# Substitutions in a minibinder against an Acidobacteriota acyl-CoA thioesterase

Target, acyl-CoA thioesterase from Acidobacteriota (possibly a single domain): MSFQHPIAVRFRDLDALQHVNNAVTVTYLETARFAWWKLYLQDRPFEAEGFLIARIEVDYKKPILLTHDVRIEIHITHIGTKSFHLSYRIFDAKSGDTLARALTVQVMFDFALFTSKPLSTQAITWLESQR

Starting minibinder: SEEEREREEFFRIAARKMREAYRREHPDVDGFPEVEDGRLIFERADGGKVESTEEDLVAIVDEVAPEAKAELERRRARRRRRS

This is the structural model for those sequences.
């Protein structure tokens, strides 16, 4: 079962062509990713089991418009030792059209030591349960 | 809170530095990568392939994080001198 998160497209998100700006699209991915990770993290602060985004790639298929009912679907594509990979589908719920796809690599990070760290056993168990 | 704002500033600095580090190592890469067993596989303009493994990406994070912290500290010091 995949995670989906709605995105409220705002008029201020649009460029002069009435399309959502590509930089804003990246923030939509962040919004959905944080909402998803919070399902695991619960009330703990992000630093308890936080990460840095080591890589982000976006493939823009169609312009995102104010009239779209935008949702972001998240899937886990890989669970490593210190990282996990997510794939995203940004789509219009009205038509089912894919507007963009993306991937991110999250590298777990120790904010006290300022270095990468392994995924916890708890995190691995949860991530496997969400595949 | 001030801790939250500082954390957000750190993330912005770190994200920028990671993009710069990757561009430095892979200047000719374009397009959306294929993913195979946790490896990112990019096609170069000349048709060759470039691979980023988990080890590569972890190394970039470990290189960048202290640089981002140092930059954040420099920004804080500049703000104190102006106040």
């Amino acid at each position: 079962m995949s995670f989906q998160h709605p995105i409220a497209v705002r008029f201020r998100d649009l460029d002069a062509l009435q399309h959502v700006n590509n930089a804003v699209t990246v923030t939509y991915l962040e919004t959905a990713r944080f909402a998803w990770w919070k399902l695991y993290l619960q009330d703990r602060p992000f630093e308890a089991e936080g990460f840095l985004i080591a890589r982000i790639e976006v493939d823009y298929k169609k312009p995102i418009l104010l009239t779209h009912d935008v949702r972001i679907e998240i899937h886990i594509t890989h669970i490593g030792t210190k990282s996990f990979h997510l794939s995203y589908r940004i789509f219009d719920a009205k038509s089912g059209d894919t507007l963009a796809r993306a991937l991110t690599v999250q590298v777990m990070f120790d904010f006290a030591l300022f270095t990468s760290k392994p995924l916890s056993t708890q995190a691995i168990t949860w991530l496997e349960s969400q595949r | 809170s001030e801790e939250e704002r500082e954390r957000e500033e750190f993330f912005r600095i770190a994200a920028r530095k990671m993009r710069e580090a990757y561009r430095r190592e892979h200047p000719d890469v374009d397009g959306f990568p294929e993913v195979e067993d946790g490896r990112l596989i990019f096609e170069r303009a000349d048709g060759g392939k470039v691979e980023s493994t988990e080890e590569d990406l972890v190394a970039i994070v470990d290189e960048v994080a202290p640089e981002a912290k140092a930059e954040l500290e420099r920004r804080r010091a500049r703000r104190r001198r102006r106040s």

All structures and changes in binding described here were computed, and none was measured.

## 1. F10->H

F10->H, in the binder's first helix, was predicted to impair binding severely. F10 had rested against target F114, whereas the mutant could not be placed reliably on the target. Histidine is smaller and more polar, and probably suited this aromatic contact poorly.

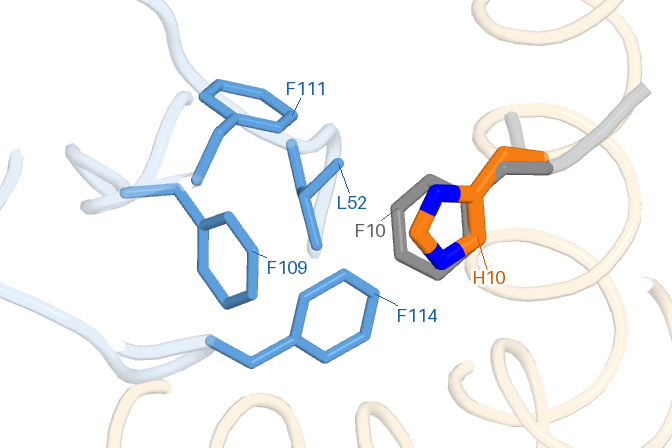
F10->H near target L52, F109, F111 and F114, with the old side chain gray, the new one orange and target residues blue. Dashes in these pictures mark polar contacts in a single prediction; the text goes by what most predictions agree on, which may be fewer bonds.

## 2. D37->S

The loop substitution D37->S left predicted binding essentially unchanged. Both side chains only grazed target H78, suggesting that the charge mattered little. Binder E54 lost its hydrogen bond to the backbone of target S83 without evident cost.

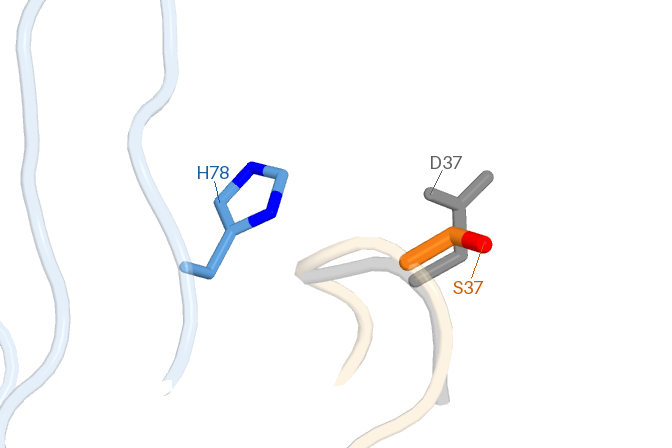
D37->S beside target H78.

## 3. R7->E, G31->M, G38->S, E54->K

The mutant combining R7->E, G31->M, G38->S and E54->K was predicted to bind far worse. No dependable complex was obtained. R7, in the first helix, had formed a salt bridge with target E47, and E54, in the second, had hydrogen-bonded to the target's T81–S83 backbone and S83 side chain. Either charge reversal could have been disruptive, although neither was separated from the loss of the peripheral loop glycines.

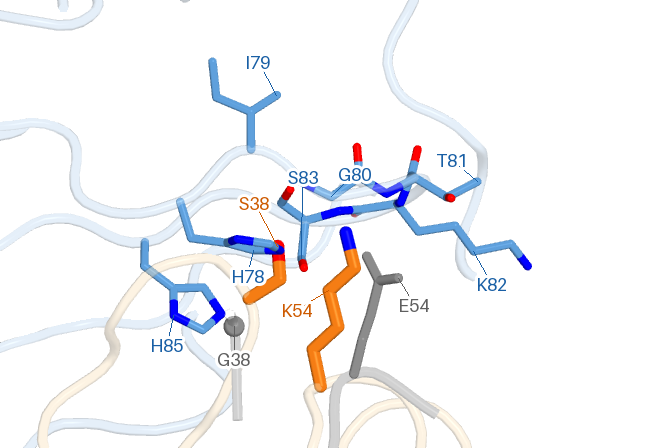
E54->K and G38->S near target H78, T81, K82, S83 and H85, with the mutant laid onto the earlier design's pose.

## 4. R7->Y, E8->R, F11->Q, R19->M

Predicted binding was improved by R7->Y, E8->R, F11->Q and R19->M, all in the first helix. Y7 gave up the salt bridge to target E47 but lay against F46, E47, G50 and F111 and hydrogen-bonded to the F51 backbone. Q11 also bonded to that backbone, replacing hydrophobic contacts with target F46, L52 and F111.

Positions 8 and 19 had lacked stable contacts. Now R8 touched target F34 and, like binder R12, formed a salt bridge with target E30, while M19 reached target R55. This broader interface plausibly explained the gain, though no single substitution could be credited. The mutant became the running best.

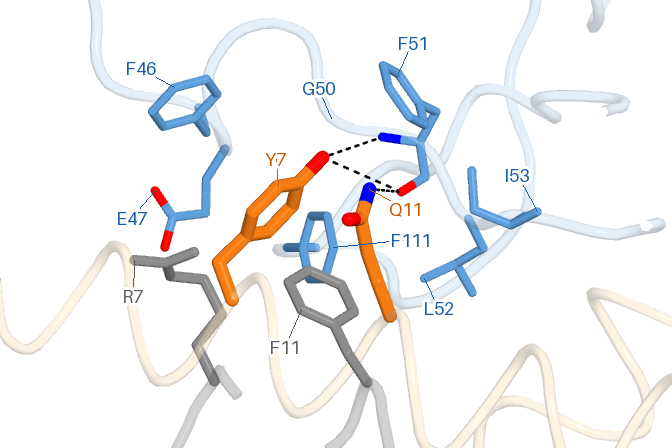
R7->Y and F11->Q among target F46, E47, G50, F51, L52 and F111.

## 5. F10->V, M19->H, F32->T, D62->S

Together, F10->V, M19->H, F32->T and D62->S were predicted to be very harmful. In the running best, F10 met target L52, F111 and F114, M19 met R55, and loop residue F32 spanned target E57–D59 and R101–L103. D62, in the second helix, hydrogen-bonded to target T115 and S116. The replacements made only glancing contacts, probably because they lacked the reach to fill these sites.

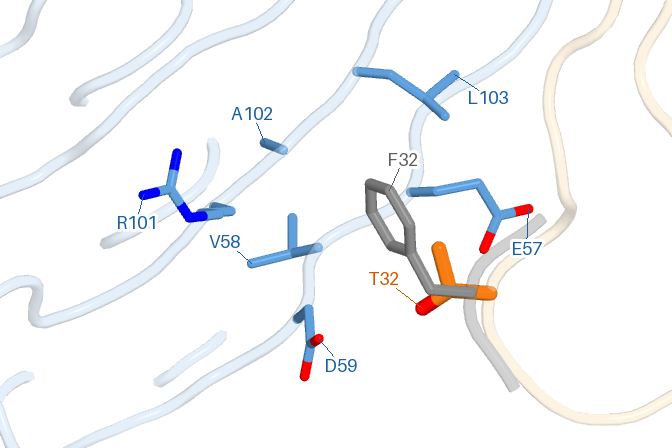
F32->T beside target E57–D59 and R101–L103.

## 6. F10->D

F10->D was predicted to impair binding. The aspartate made no lasting contact where phenylalanine had covered target L52, F111 and F114. A short, charged side chain was presumably a poor partner for this hydrophobic patch.

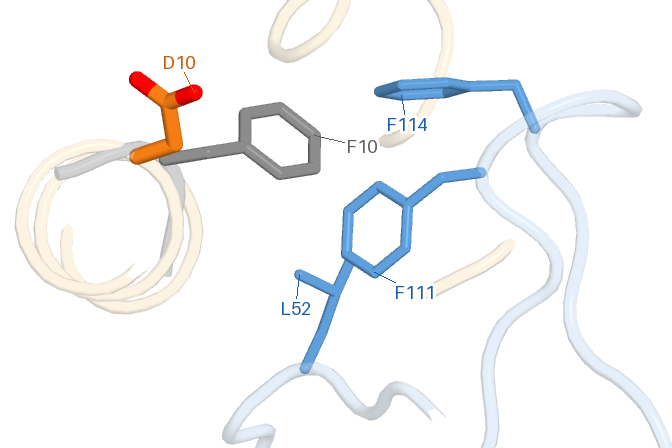
F10->D facing target L52, F111 and F114.

## 7. Y22->Q

Y22->Q, in the first helix, was predicted to be harmless. Glutamine kept the contact with target R55 and added hydrogen bonds to R55 and the A54 backbone. These may have offset the loss of the ring, but brought no net gain, so Y22 was retained.

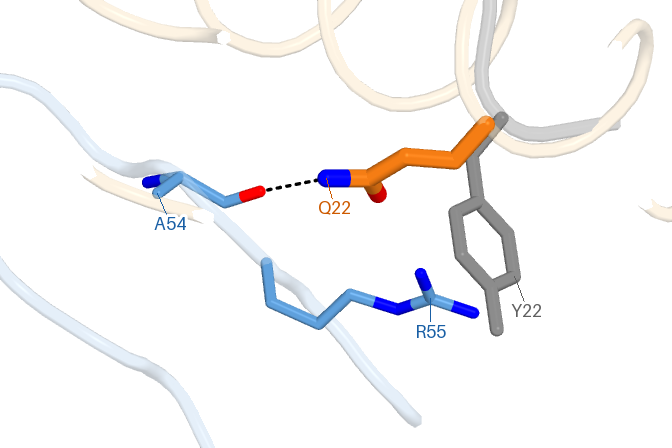
Y22->Q beside target A54 and R55.

## 8. M18->A

The M18->A mutant was predicted to bind better. In the first helix, M18 had contacted target L52 and A54, whereas alanine touched only A54. However, binder Q11 gained contacts with target F51 and I53, and binder A15 with I53. The smaller side chain may have let the helix settle closer to this target strand. The substitution was carried into the running best.

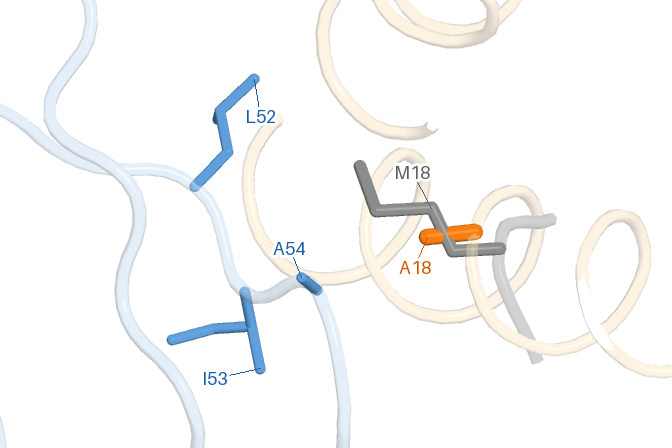
M18->A against target L52, I53 and A54.

## 9. Y7->M, G38->H, F42->W, E54->W

Predicted binding was sharply reduced by Y7->M, G38->H, F42->W and E54->W. The mutant had no trustworthy binding pose. It lacked the Y7 ring and hydroxyl near target F46 and F51, and the E54 carboxylate at target T81–S83. Added bulk at loop position 38, or at strand position 42 beside target E57, may also have contributed.

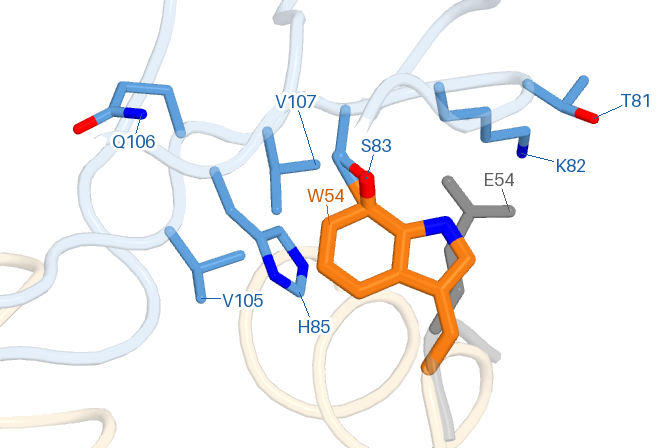
E54->W near target T81–S83, H85 and V105–V107.

## 10. Y7->T, F10->W, A14->M, G38->W

Y7->T, F10->W, A14->M and G38->W were jointly predicted to make binding much worse. Again, no convincing complex emerged. Threonine was probably too short to replace Y7, while enlarging F10 and A14, both adjacent to target L52, may have crowded the first helix. The effect of W38 in the loop could not be distinguished.

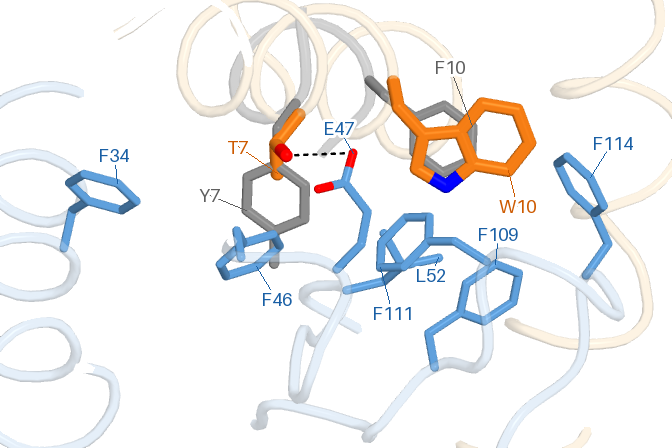
Y7->T and F10->W near target F34, F46, L52, F111 and F114.

## 11. A15->L, F32->L, E54->Q, V61->I

With A15->L, F32->L, E54->Q and V61->I, the binder was predicted to bind worse. L15 extended from target I53 to R55 and I56, and I61, in the second helix, kept valine's partners, target L52, A54, V107 and F109. However, L32 lost target V58, A102 and L103, and Q54 bonded to target S83 but no longer to the T81–S83 backbone. These losses offered a plausible explanation, since an amide is a weaker acceptor for backbone NH groups than a carboxylate.

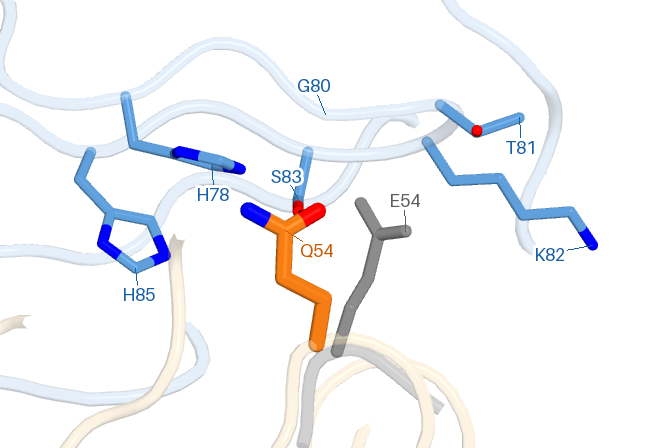
E54->Q beside target G80–S83.

## 12. E4->I, Y22->R, L40->K, F42->Y

The set E4->I, Y22->R, L40->K and F42->Y was predicted to impair binding greatly. I4, in the first helix, kept the contact with target F46, and Y42 added a hydrogen bond to target E57. R22, however, placed a positive charge close to target R55. In the second strand, K40 abandoned the R55 contact made by leucine, touching target L103 and hydrogen-bonding to H85. Repulsion around R55 was a likely contributor, though it was not isolated.

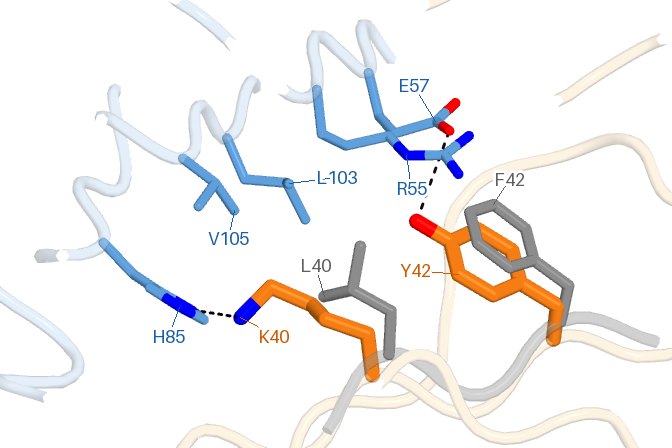
L40->K and F42->Y near target R55, E57, H85 and L103.

## 13. F10->L, Q11->M, M19->R, F32->E

Predicted binding was reduced by F10->L, Q11->M, M19->R and F32->E. L10 retained only target F111, and M11 kept nearby contacts but could not form glutamine's hydrogen bond to the target F51 backbone. R19 traded packing against target R55 and I56 for a bond to the I56 backbone. E32 lost most of the ring's contacts and brought a negative charge next to target D59. Any of these could have contributed.

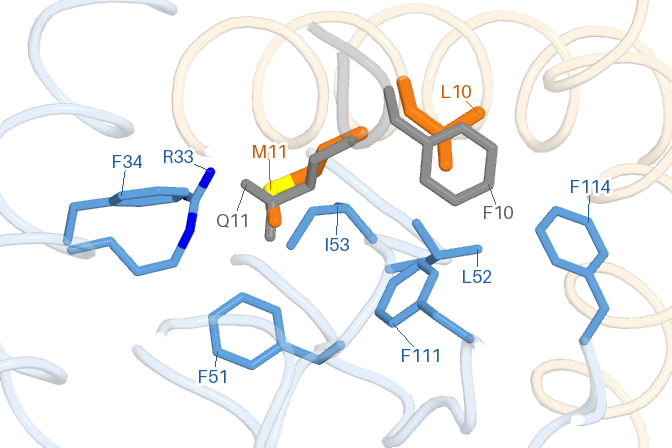
Q11->M and F10->L near target F34, F51–I53, F111 and F114.

## 14. M19->Q, F42->Y, K69->E, L72->H

M19->Q, F42->Y, K69->E and L72->H had no appreciable effect on predicted binding. Q19 preserved methionine's contacts and hydrogen-bonded to target R55 and the A54 and I56 backbone. Y42 bonded to target R55 and E57. In the second helix, E69 still touched target F114, and position 72 stayed off the interface. The new bonds may only have repaid the cost of shedding water, and the mutant was not adopted.

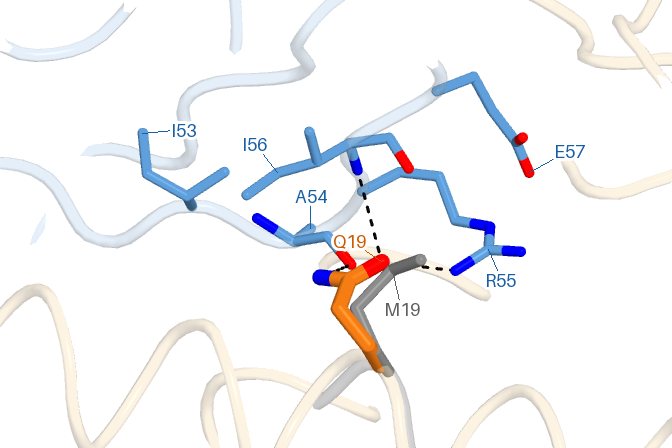
M19->Q along target I53–E57.

## 15. D62->N

Predicted binding was about the same with D62->N. Asparagine preserved the hydrogen bonds to target T115 and S116, including the S116 backbone, suggesting that these did not require a charge. D62 was kept.

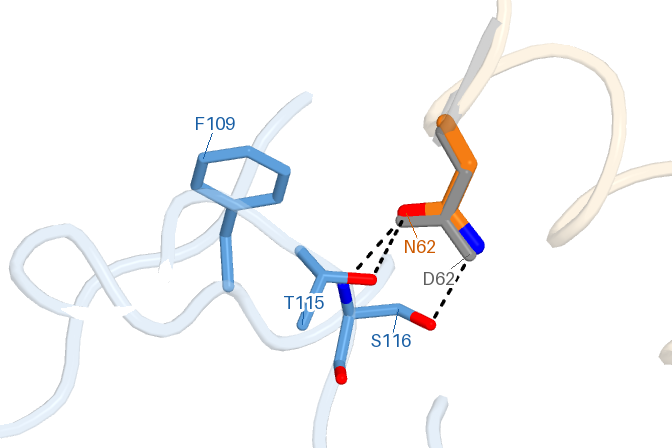
D62->N beside target F109, T115 and S116.

## 16. A18->I

A18->I was predicted to be harmful. Isoleucine still touched target A54, but binder Q11 and A15 lost their contacts with target I53, and gains elsewhere did not compensate. Like the original methionine, the larger side chain may have held the first helix away from the strand.

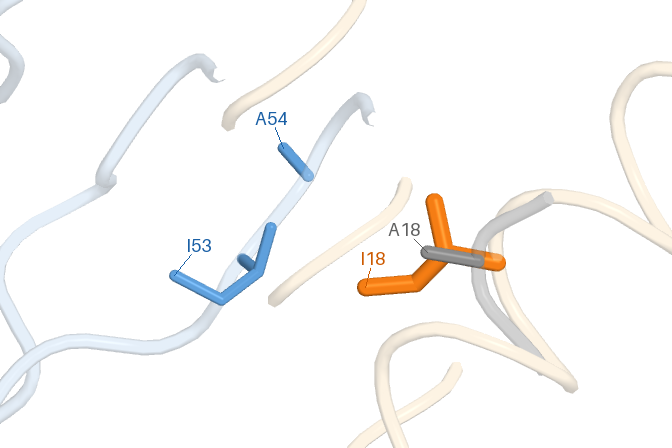
A18->I against target I53 and A54.

## 17. R8->Q, F10->M, D37->F, G38->M

The mutant carrying R8->Q, F10->M, D37->F and G38->M was predicted to bind much worse. Its position on the target was uncertain. Q8 could not reproduce the salt bridge to target E30, and M10 lacked the ring that had met target L52, F111 and F114. The loop near target H78 also gained hydrophobic bulk, so the cause remained unresolved.

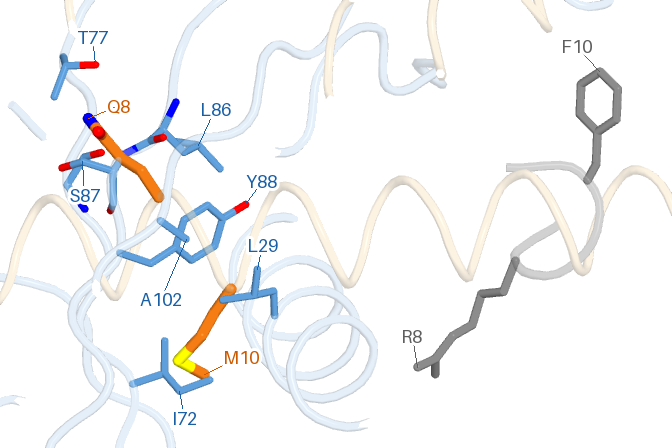
F10->M and R8->Q in the mutant laid onto the earlier design's pose, with target L29, I72, H75, L86 and Y88 among the residues drawn.

## 18. Y7->F

Y7->F was predicted to be neutral. Phenylalanine kept the contacts with target F34, F46, E47 and F111, but lost G50 and the hydrogen bond to the F51 backbone. The ring thus appeared to matter more than the hydroxyl. Y7 was retained.

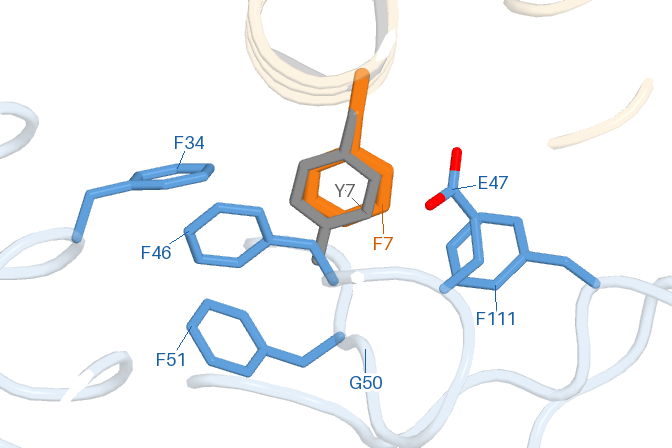
Y7->F among target F34, F46, E47, G50, F51 and F111.

## Final design and target preferences

The best design overall was mutant 8, carrying R7->Y, E8->R, F11->Q, M18->A and R19->M. It was predicted to bind far better than the starting design, with a confidently modelled interface.

Final sequence: SEEEREYREFQRIAARKAMEAYRREHPDVDGFPEVEDGRLIFERADGGKVESTEEDLVAIVDEVAPEAKAELERRRARRRRRS

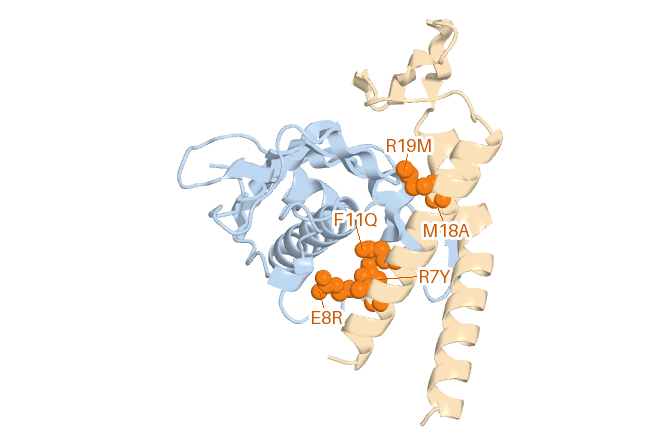
The final complex, with the target pale blue, the binder pale orange and side chains differing from the start as orange spheres.

Along the binder's first helix, the predictions favored phenylalanine at position 10 against target L52, F111 and F114, alanine at 18 against target A54, and an aromatic ring at 7 beside target F46. R8 paired with target E30, Q11 bonded to the target F51 backbone, and an uncharged methionine or glutamine at 19 were also favored, on evidence from combined substitutions.

Elsewhere, the better-predicted designs kept F32 across the target's E57–D59 and A102–L103 strands and E54 at target T81–S83, though neither was changed alone. Aspartate or asparagine served at position 62, and hydrophobic L57, V58 and V61 covered target V105, V107 and F109.

The predictions argued against polar residues at position 10 and bulk at 18. Less directly, they disfavored positive charge beside target R55, negative charge beside target D59, and replacing binder G38, which was altered only in mutants that fared far worse. Extra hydrogen bonds around target R55 brought no predicted gain.